Student: What chemical problem does this site on Killer protein, from an Acidobacteriota bacterium, pose?

Tutor: It mixes acidic and basic side chains with leucine, proline, valine and histidine, so a binder must cover nonpolar surface while accommodating the charges nearby.

Student: The target reads: MGNDSSFKHKGLRGFFETNSKRGIPPELSTRLRDRLDVIDAASTLEDIALPHFGLHELKGRRAGTWAVKVNKNWRLTFIFADGDASDVDFEDYH

The starting minibinder reads: MDIEELREEVERFIEKVKRLMEKYGPDDAEDRSDFKAFIDVLKEIAEIDDAEEIDRSFRRLQFQFKIFMKFLLARLAR

The predicted pose of the binder on its target:
């Protein structure tokens, strides 16, 4: 993500690149920014493993995808390899 | 520093985090949950039986908490 990162969520790309809140819940913008900034700066998964992020790998068909909690209803998901996040998506738990 | 001194430092920091939680967290369930996540990890660190591992884990956790507090305080200042 610290380079030309791959985003699956269109609103999230605009938010990361231009700070446009179009397509994201505006009440979550600060929590999203904080998490995206940490993920973008990370060299290893340990750099993302802050306790309140709840970093974990998804199971089953989604093995290889990592998730961080944004709030009780929303999470960020991504692939992380060689210091780069890709396929970054923003999902409702529902 | 010996393991007992390190454990005492961890316990003092837990109490600091609890005070900050009551000061900044009472109005938001997500913020309180964030604070509790740090407290839970600190409690695990205090139970480690290796002084170097306690020290390393504690210093990393303190840095992570500083980052968390910076983001929280910036949000609340708006």
């Amino acid at each position: 993500m610290g380079n030309d990162s791959s985003f699956k969520h269109k609103g999230l790309r605009g938010f990361f690149e231009t700070n446009s809140k179009r397509g994201i819940p505006p009440e979550l913008s600060t929590r999203l920014r904080d998490r995206l900034d940490v993920i973008d700066a990370a060299s290893t998964l340990e750099d993302i493993a802050l306790p309140h992020f709840g970093l974990h790998e998804l199971k089953g068909r989604r093995a290889g995808t990592w998730a961080v909690k944004v709030n009780k209803n929303w999470r960020l998901t991504f692939i992380f390899a060689d210091g780069d996040a890709s396929d970054v998506d923003f999902e409702d738990y529902h | 520093m010996d393991i007992e001194e390190l454990r005492e430092e961890v316990e003092r920091f837990i109490e600091k985090v609890k005070r900050l939680m009551e000061k900044y967290g009472p109005d938001d369930a997500e913020d309180r949950s964030d604070f509790k996540a740090f407290i839970d990890v600190l409690k695990e660190i205090a139970e480690i039986d290796d002084a170097e591992e306690i020290d390393r884990s504690f210093r990393r956790l303190q840095f992570q908490f500083k980052i968390f507090m910076k983001f929280l305080l910036a949000r609340l200042a708006r």

What kind of evidence do we have?

Tutor: Every structure and outcome here is computed, and none is measured. Each design is compared with the reference, the best design so far.

Student: Binder Phe38, in helix 2, rests against target Pro51 and His52. How does F38Y compare with the reference?

Tutor: It is predicted to outperform it. Tyrosine keeps both contacts and adds a hydrogen bond to His52, which probably explains the gain. F38Y is carried forward.

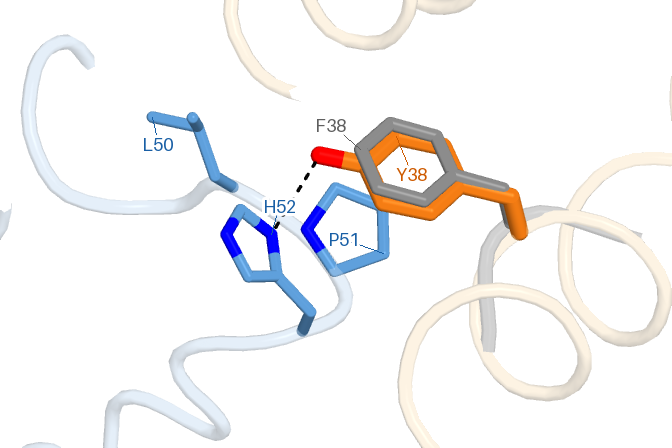
F38Y beside target Leu50, Pro51 and His52, with the old side chain gray, the new one orange and target residues blue. In every panel, a dashed line is a polar contact in that particular model; the text goes by what most predictions agree on, which may be fewer bonds.

Student: Binder Phe71, in helix 3, lies against target Asp34 and Val38. F71R would impair recognition. True?

Tutor: True, in the prediction. Arginine forms a salt bridge with Asp34 but leaves Val38, and binder Ile67 loses target Leu50. The charge pair apparently cannot repay the lost packing.

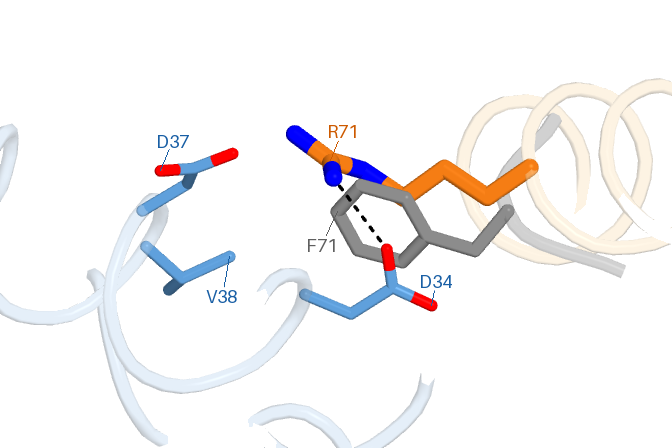
F71R with target Asp34, Asp37 and Val38.

Student: Binder Arg60 forms a salt bridge with target Glu46, and Arg78 grazes target Thr30. Imagine R60I with R78I. How would affinity compare?

Tutor: Predicted affinity is far lower, and no reliable binding pose emerges. Isoleucine cannot pair with Glu46, a plausible cause, though the two mutations are not separated.

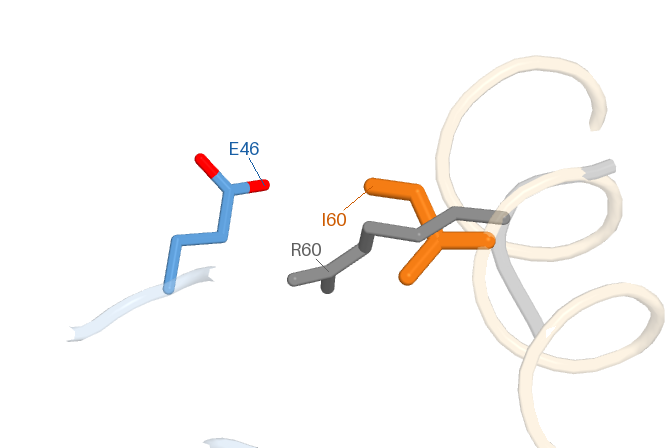
R60I near target Glu46, overlaid on the earlier design's pose.

Student: Binder Ala37 touches target Pro51 and His52. Binder Gln64 hydrogen-bonds to the target backbone at Ala49 and lies against Leu50 and Pro51. How does A37R with Q64L compare?

Tutor: It is predicted to fall far short, with no dependable pose. Arginine may crowd the target's loop, and leucine cannot make that hydrogen bond. Either could be responsible.

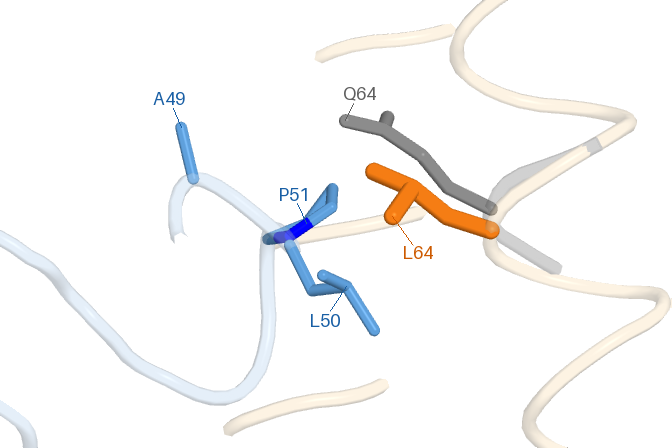
Q64L near target Ala49, Leu50 and Pro51, overlaid on the earlier design's pose.

Student: Binder Glu30 touches target Asn71 and hydrogen-bonds to the Lys72 backbone, while binder Ser33 hydrogen-bonds to target Lys69. Would E30D with S33D impair recognition?

Tutor: No, predicted recognition improves, and both are kept. Asp30 still meets Asn71 and Asp33 brushes Lys69, but both hydrogen bonds vanish. Extra negative charge near the lysines may help, although the contacts leave the gain unexplained.

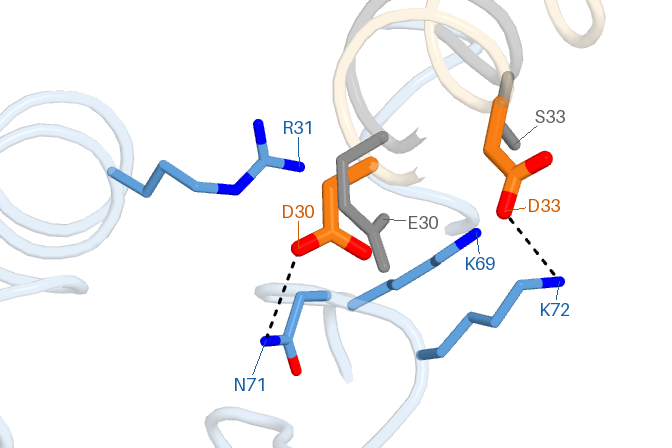
E30D and S33D with target Arg31, Lys69, Asn71 and Lys72.

Student: Imagine Q64A with F71T, where binder Gln64 holds the target's Ala49 to Pro51 loop and Phe71 covers target Asp34 and Val38. What happens to affinity?

Tutor: It is modelled as far lower. Alanine only skims Leu50 and Pro51, without the hydrogen bond, and threonine hardly reaches Asp34. Both seem too short, but their shares are unknown.

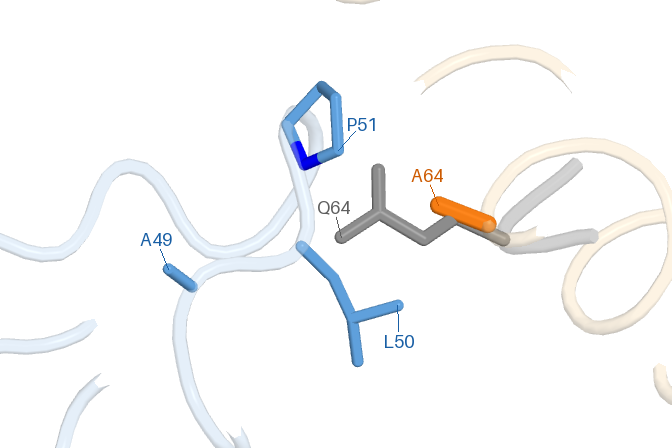
Q64A with target Ala49, Leu50 and Pro51.

Student: Binder Asp33 brushes target Lys69, and Phe71 still covers target Asp34 and Val38. How does D33N with F71M compare?

Tutor: It is predicted to match the reference closely, so the reference stands. Asn33 makes no lasting contact, methionine keeps only Asp34, and binder Gln64 loses target Leu50. Both mutations could be neutral, or they could cancel.

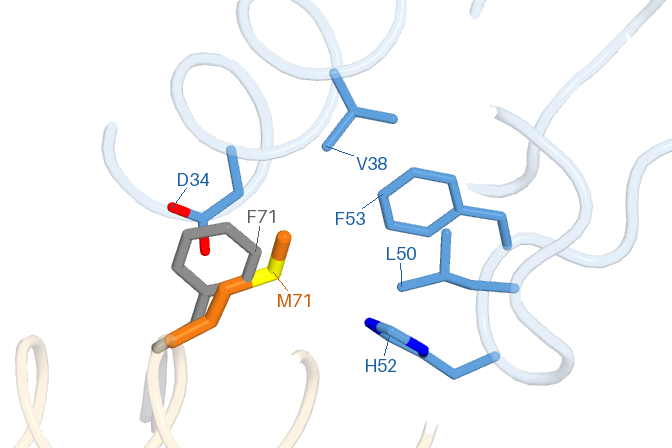
F71M with target Asp34, Val38, Leu50, His52 and Phe53.

Student: Binder Phe68, in helix 3, sits against target His52. F68Y would impair recognition. True?

Tutor: True, as computed. Tyrosine still meets His52 but, unlike binder Tyr38, gains no hydrogen bond. Perhaps its hydroxyl sheds water without finding a partner.

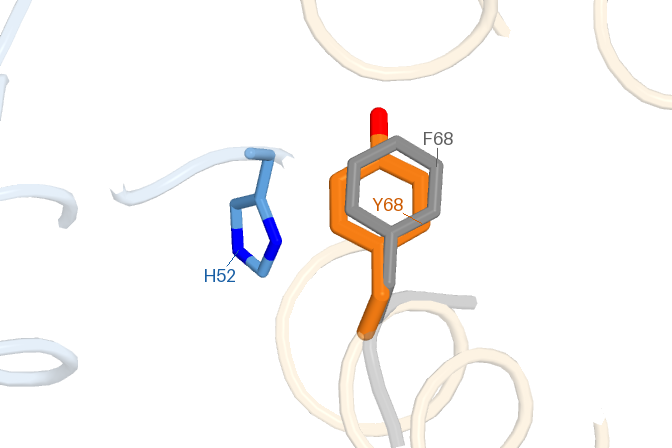
F68Y with target His52.

Student: Imagine Q64G alone, at the binder glutamine that bonds to target Ala49 and lies along Leu50 and Pro51. How would affinity compare?

Tutor: It is expected to be far lower. Glycine retains only a faint touch on Leu50. This isolates position 64 and suggests its side chain matters, though glycine may also loosen the helix.

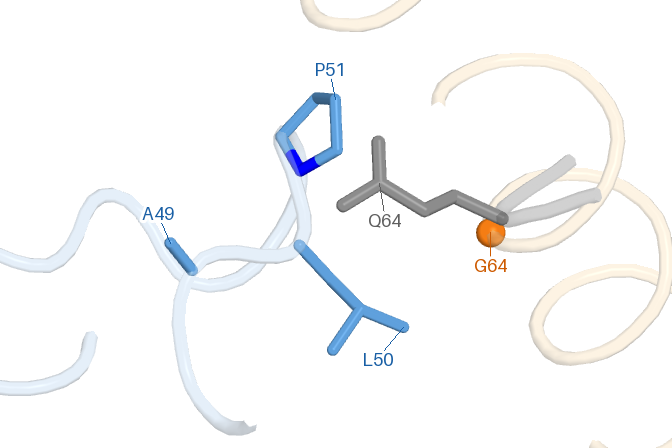
Q64G with target Ala49, Leu50 and Pro51.

Student: Binder Ala37 now rests on target Pro51. How does A37F compare?

Tutor: It falls far short in the prediction, with no convincing pose. Where a methyl group already reaches the proline, there is probably no room for a ring.

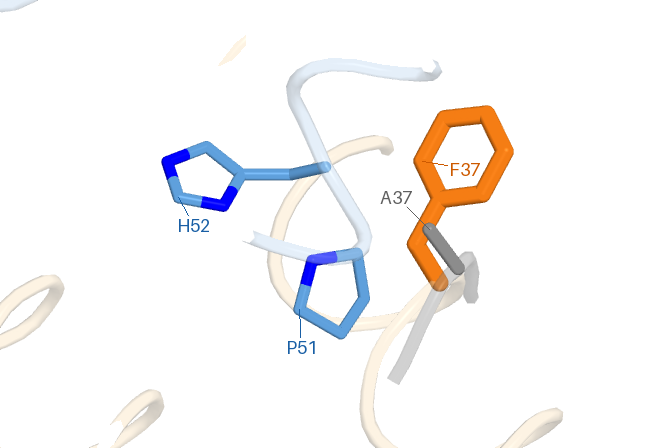
A37F with target Pro51 and His52.

Student: Binder Asp33 grazes target Lys69, and binder Arg75 leans on target Thr30, near the like-charged Arg31. Would D33N with R75N impair recognition?

Tutor: Yes, severely in the model, and the pose becomes uncertain. D33N was tolerated alongside F71M, so suspicion falls on R75N without proof. Arginine's reach to Thr30 may outweigh the repulsion.

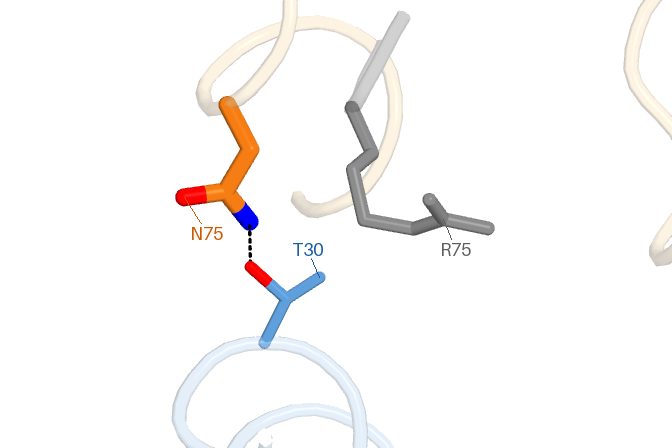
R75N with target Thr30.

Student: Imagine Q64R with F68M, replacing the binder's contacts with target Ala49 to Pro51 and with His52, respectively. How would affinity compare?

Tutor: Predicted affinity is lower. Arg64 hydrogen-bonds to the backbone at both Glu46 and Ala49 and lies along Ala49 to Pro51, while Met68 keeps His52. Those contacts do not explain the drop, but losing the aromatic ring might.

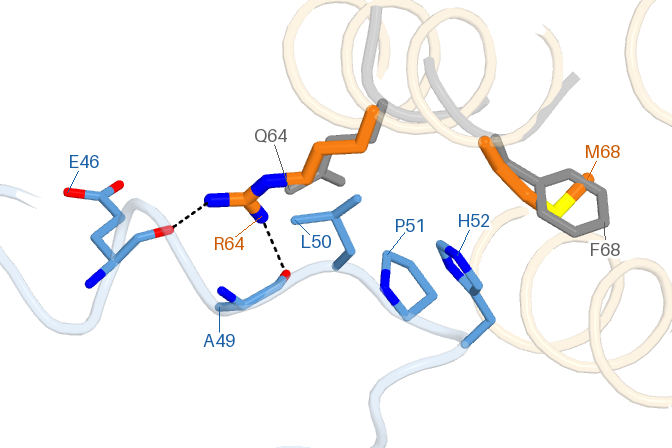
Q64R and F68M with target Glu46, Ala49, Leu50, Pro51 and His52.

Student: Binder Ala37 touches target Pro51, and Arg60 pairs with target Glu46. How does A37G with R60E compare?

Tutor: It is predicted to fall far short, with no trustworthy pose. Glycine removes the methyl group, and glutamate would face another acid. Either or both could do the damage.

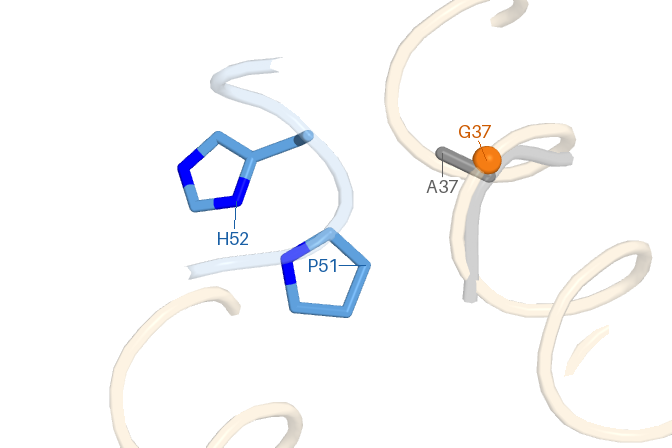
A37G with target Pro51 and His52.

Student: Binder Phe71 covers target Asp34 and Val38, while Arg78, at the binder's end, has no stable contact. F71M with R78Q would impair recognition. True?

Tutor: Not true; predicted recognition improves, and both are carried forward. Met71 rests on Asp34 and Gln78 grazes target Thr30. Binder Arg60 gains a hydrogen bond to the Glu46 backbone, while Gln64 loses Leu50. Removing positive charge near target Arg31 may help, but neither mutation is isolated.

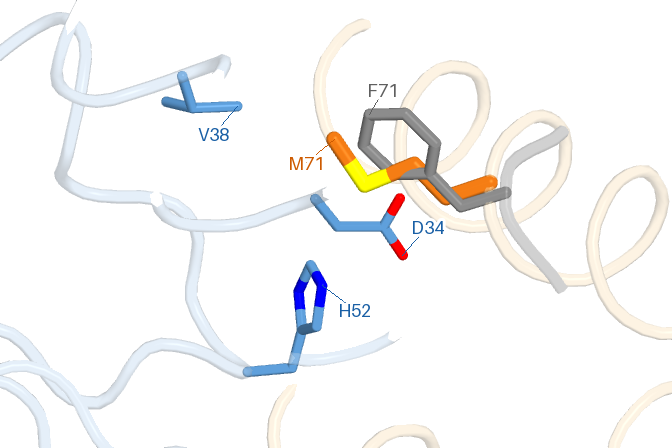
F71M with target Asp34, Val38 and His52.

Student: Binder Met71 now lies on target Asp34. Imagine M71Q. How would affinity compare?

Tutor: It is computed to be lower. Glutamine still touches Asp34, but binder Arg60 loses its hydrogen bond to the target backbone. With the arginine result, this suggests position 71 prefers a nonpolar side chain.

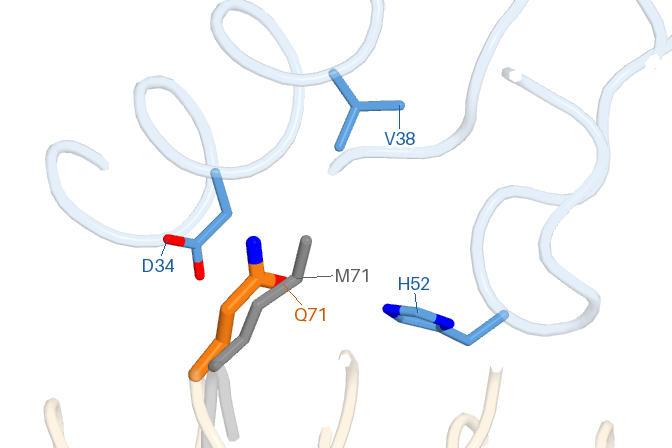
M71Q with target Asp34, Val38 and His52.

Student: Binder Lys70 has no regular target contact, and Met71 touches target Asp34. How does K70Q with M71Q compare?

Tutor: It is predicted to fall short. Gln70 stays out of contact and Gln71 meets Asp34. M71Q alone also loses ground, so it is the likely cause.

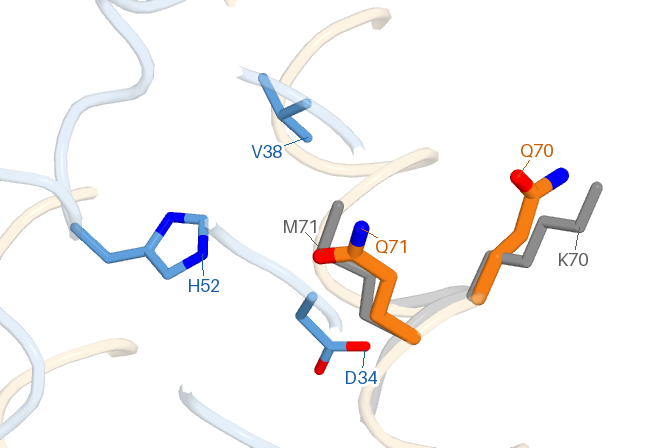
M71Q and K70Q with target Asp34, Val38 and His52.

Student: Binder Phe68 still sits against target His52. F68L would impair recognition. True?

Tutor: True, according to the prediction. Leucine keeps the contact, but a flat ring probably fits histidine better. Tyrosine also falls short, which points to a ring without a polar tip.

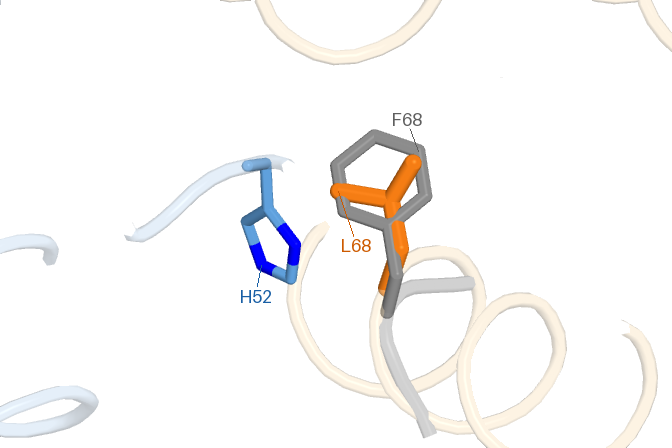
F68L with target His52.

Student: Which design is best overall?

Tutor: The one carrying E30D, S33D, F38Y, F71M and R78Q, predicted to bind far better than the start. Its interface is modelled with confidence, and Asp30 there shows a hydrogen bond to the target's Lys72 backbone.

Its sequence is: MDIEELREEVERFIEKVKRLMEKYGPDDADDRDDFKAYIDVLKEIAEIDDAEEIDRSFRRLQFQFKIFMKMLLARLAQ

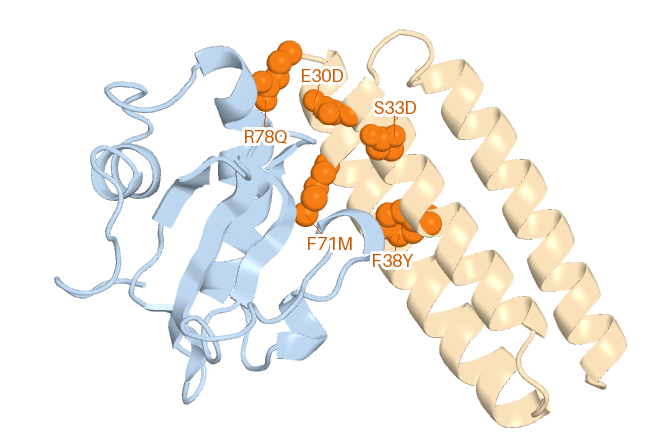
The whole final complex, with the target pale blue, the binder pale orange and side chains that differ from the start as orange spheres.

Student: So what does this target want from a binder?

Tutor: The predictions favor a close fit around target Ala49 to His52. On the binder, that means small alanine at 37, hydrogen-bonding tyrosine at 38, glutamine at 64 reaching the backbone, and phenylalanine at 68. Binder Val41, Leu61 and Ile67 add nonpolar packing, though they are never varied. Position 71 seems to suit methionine or phenylalanine.

Around that core, the favored design sets binder Arg60 against target Glu46, Arg75 against Thr30, and aspartates at 30 and 33 near the target's lysines, on evidence from paired mutations. Its unchanged Asp31 and Asp34 form salt bridges with target Arg31.

The predictions argue against bulk at 37, a stripped-down side chain at 64, tyrosine or leucine at 68, and arginine or glutamine at 71. Less directly, they warn against giving up the arginines at 60 and 75.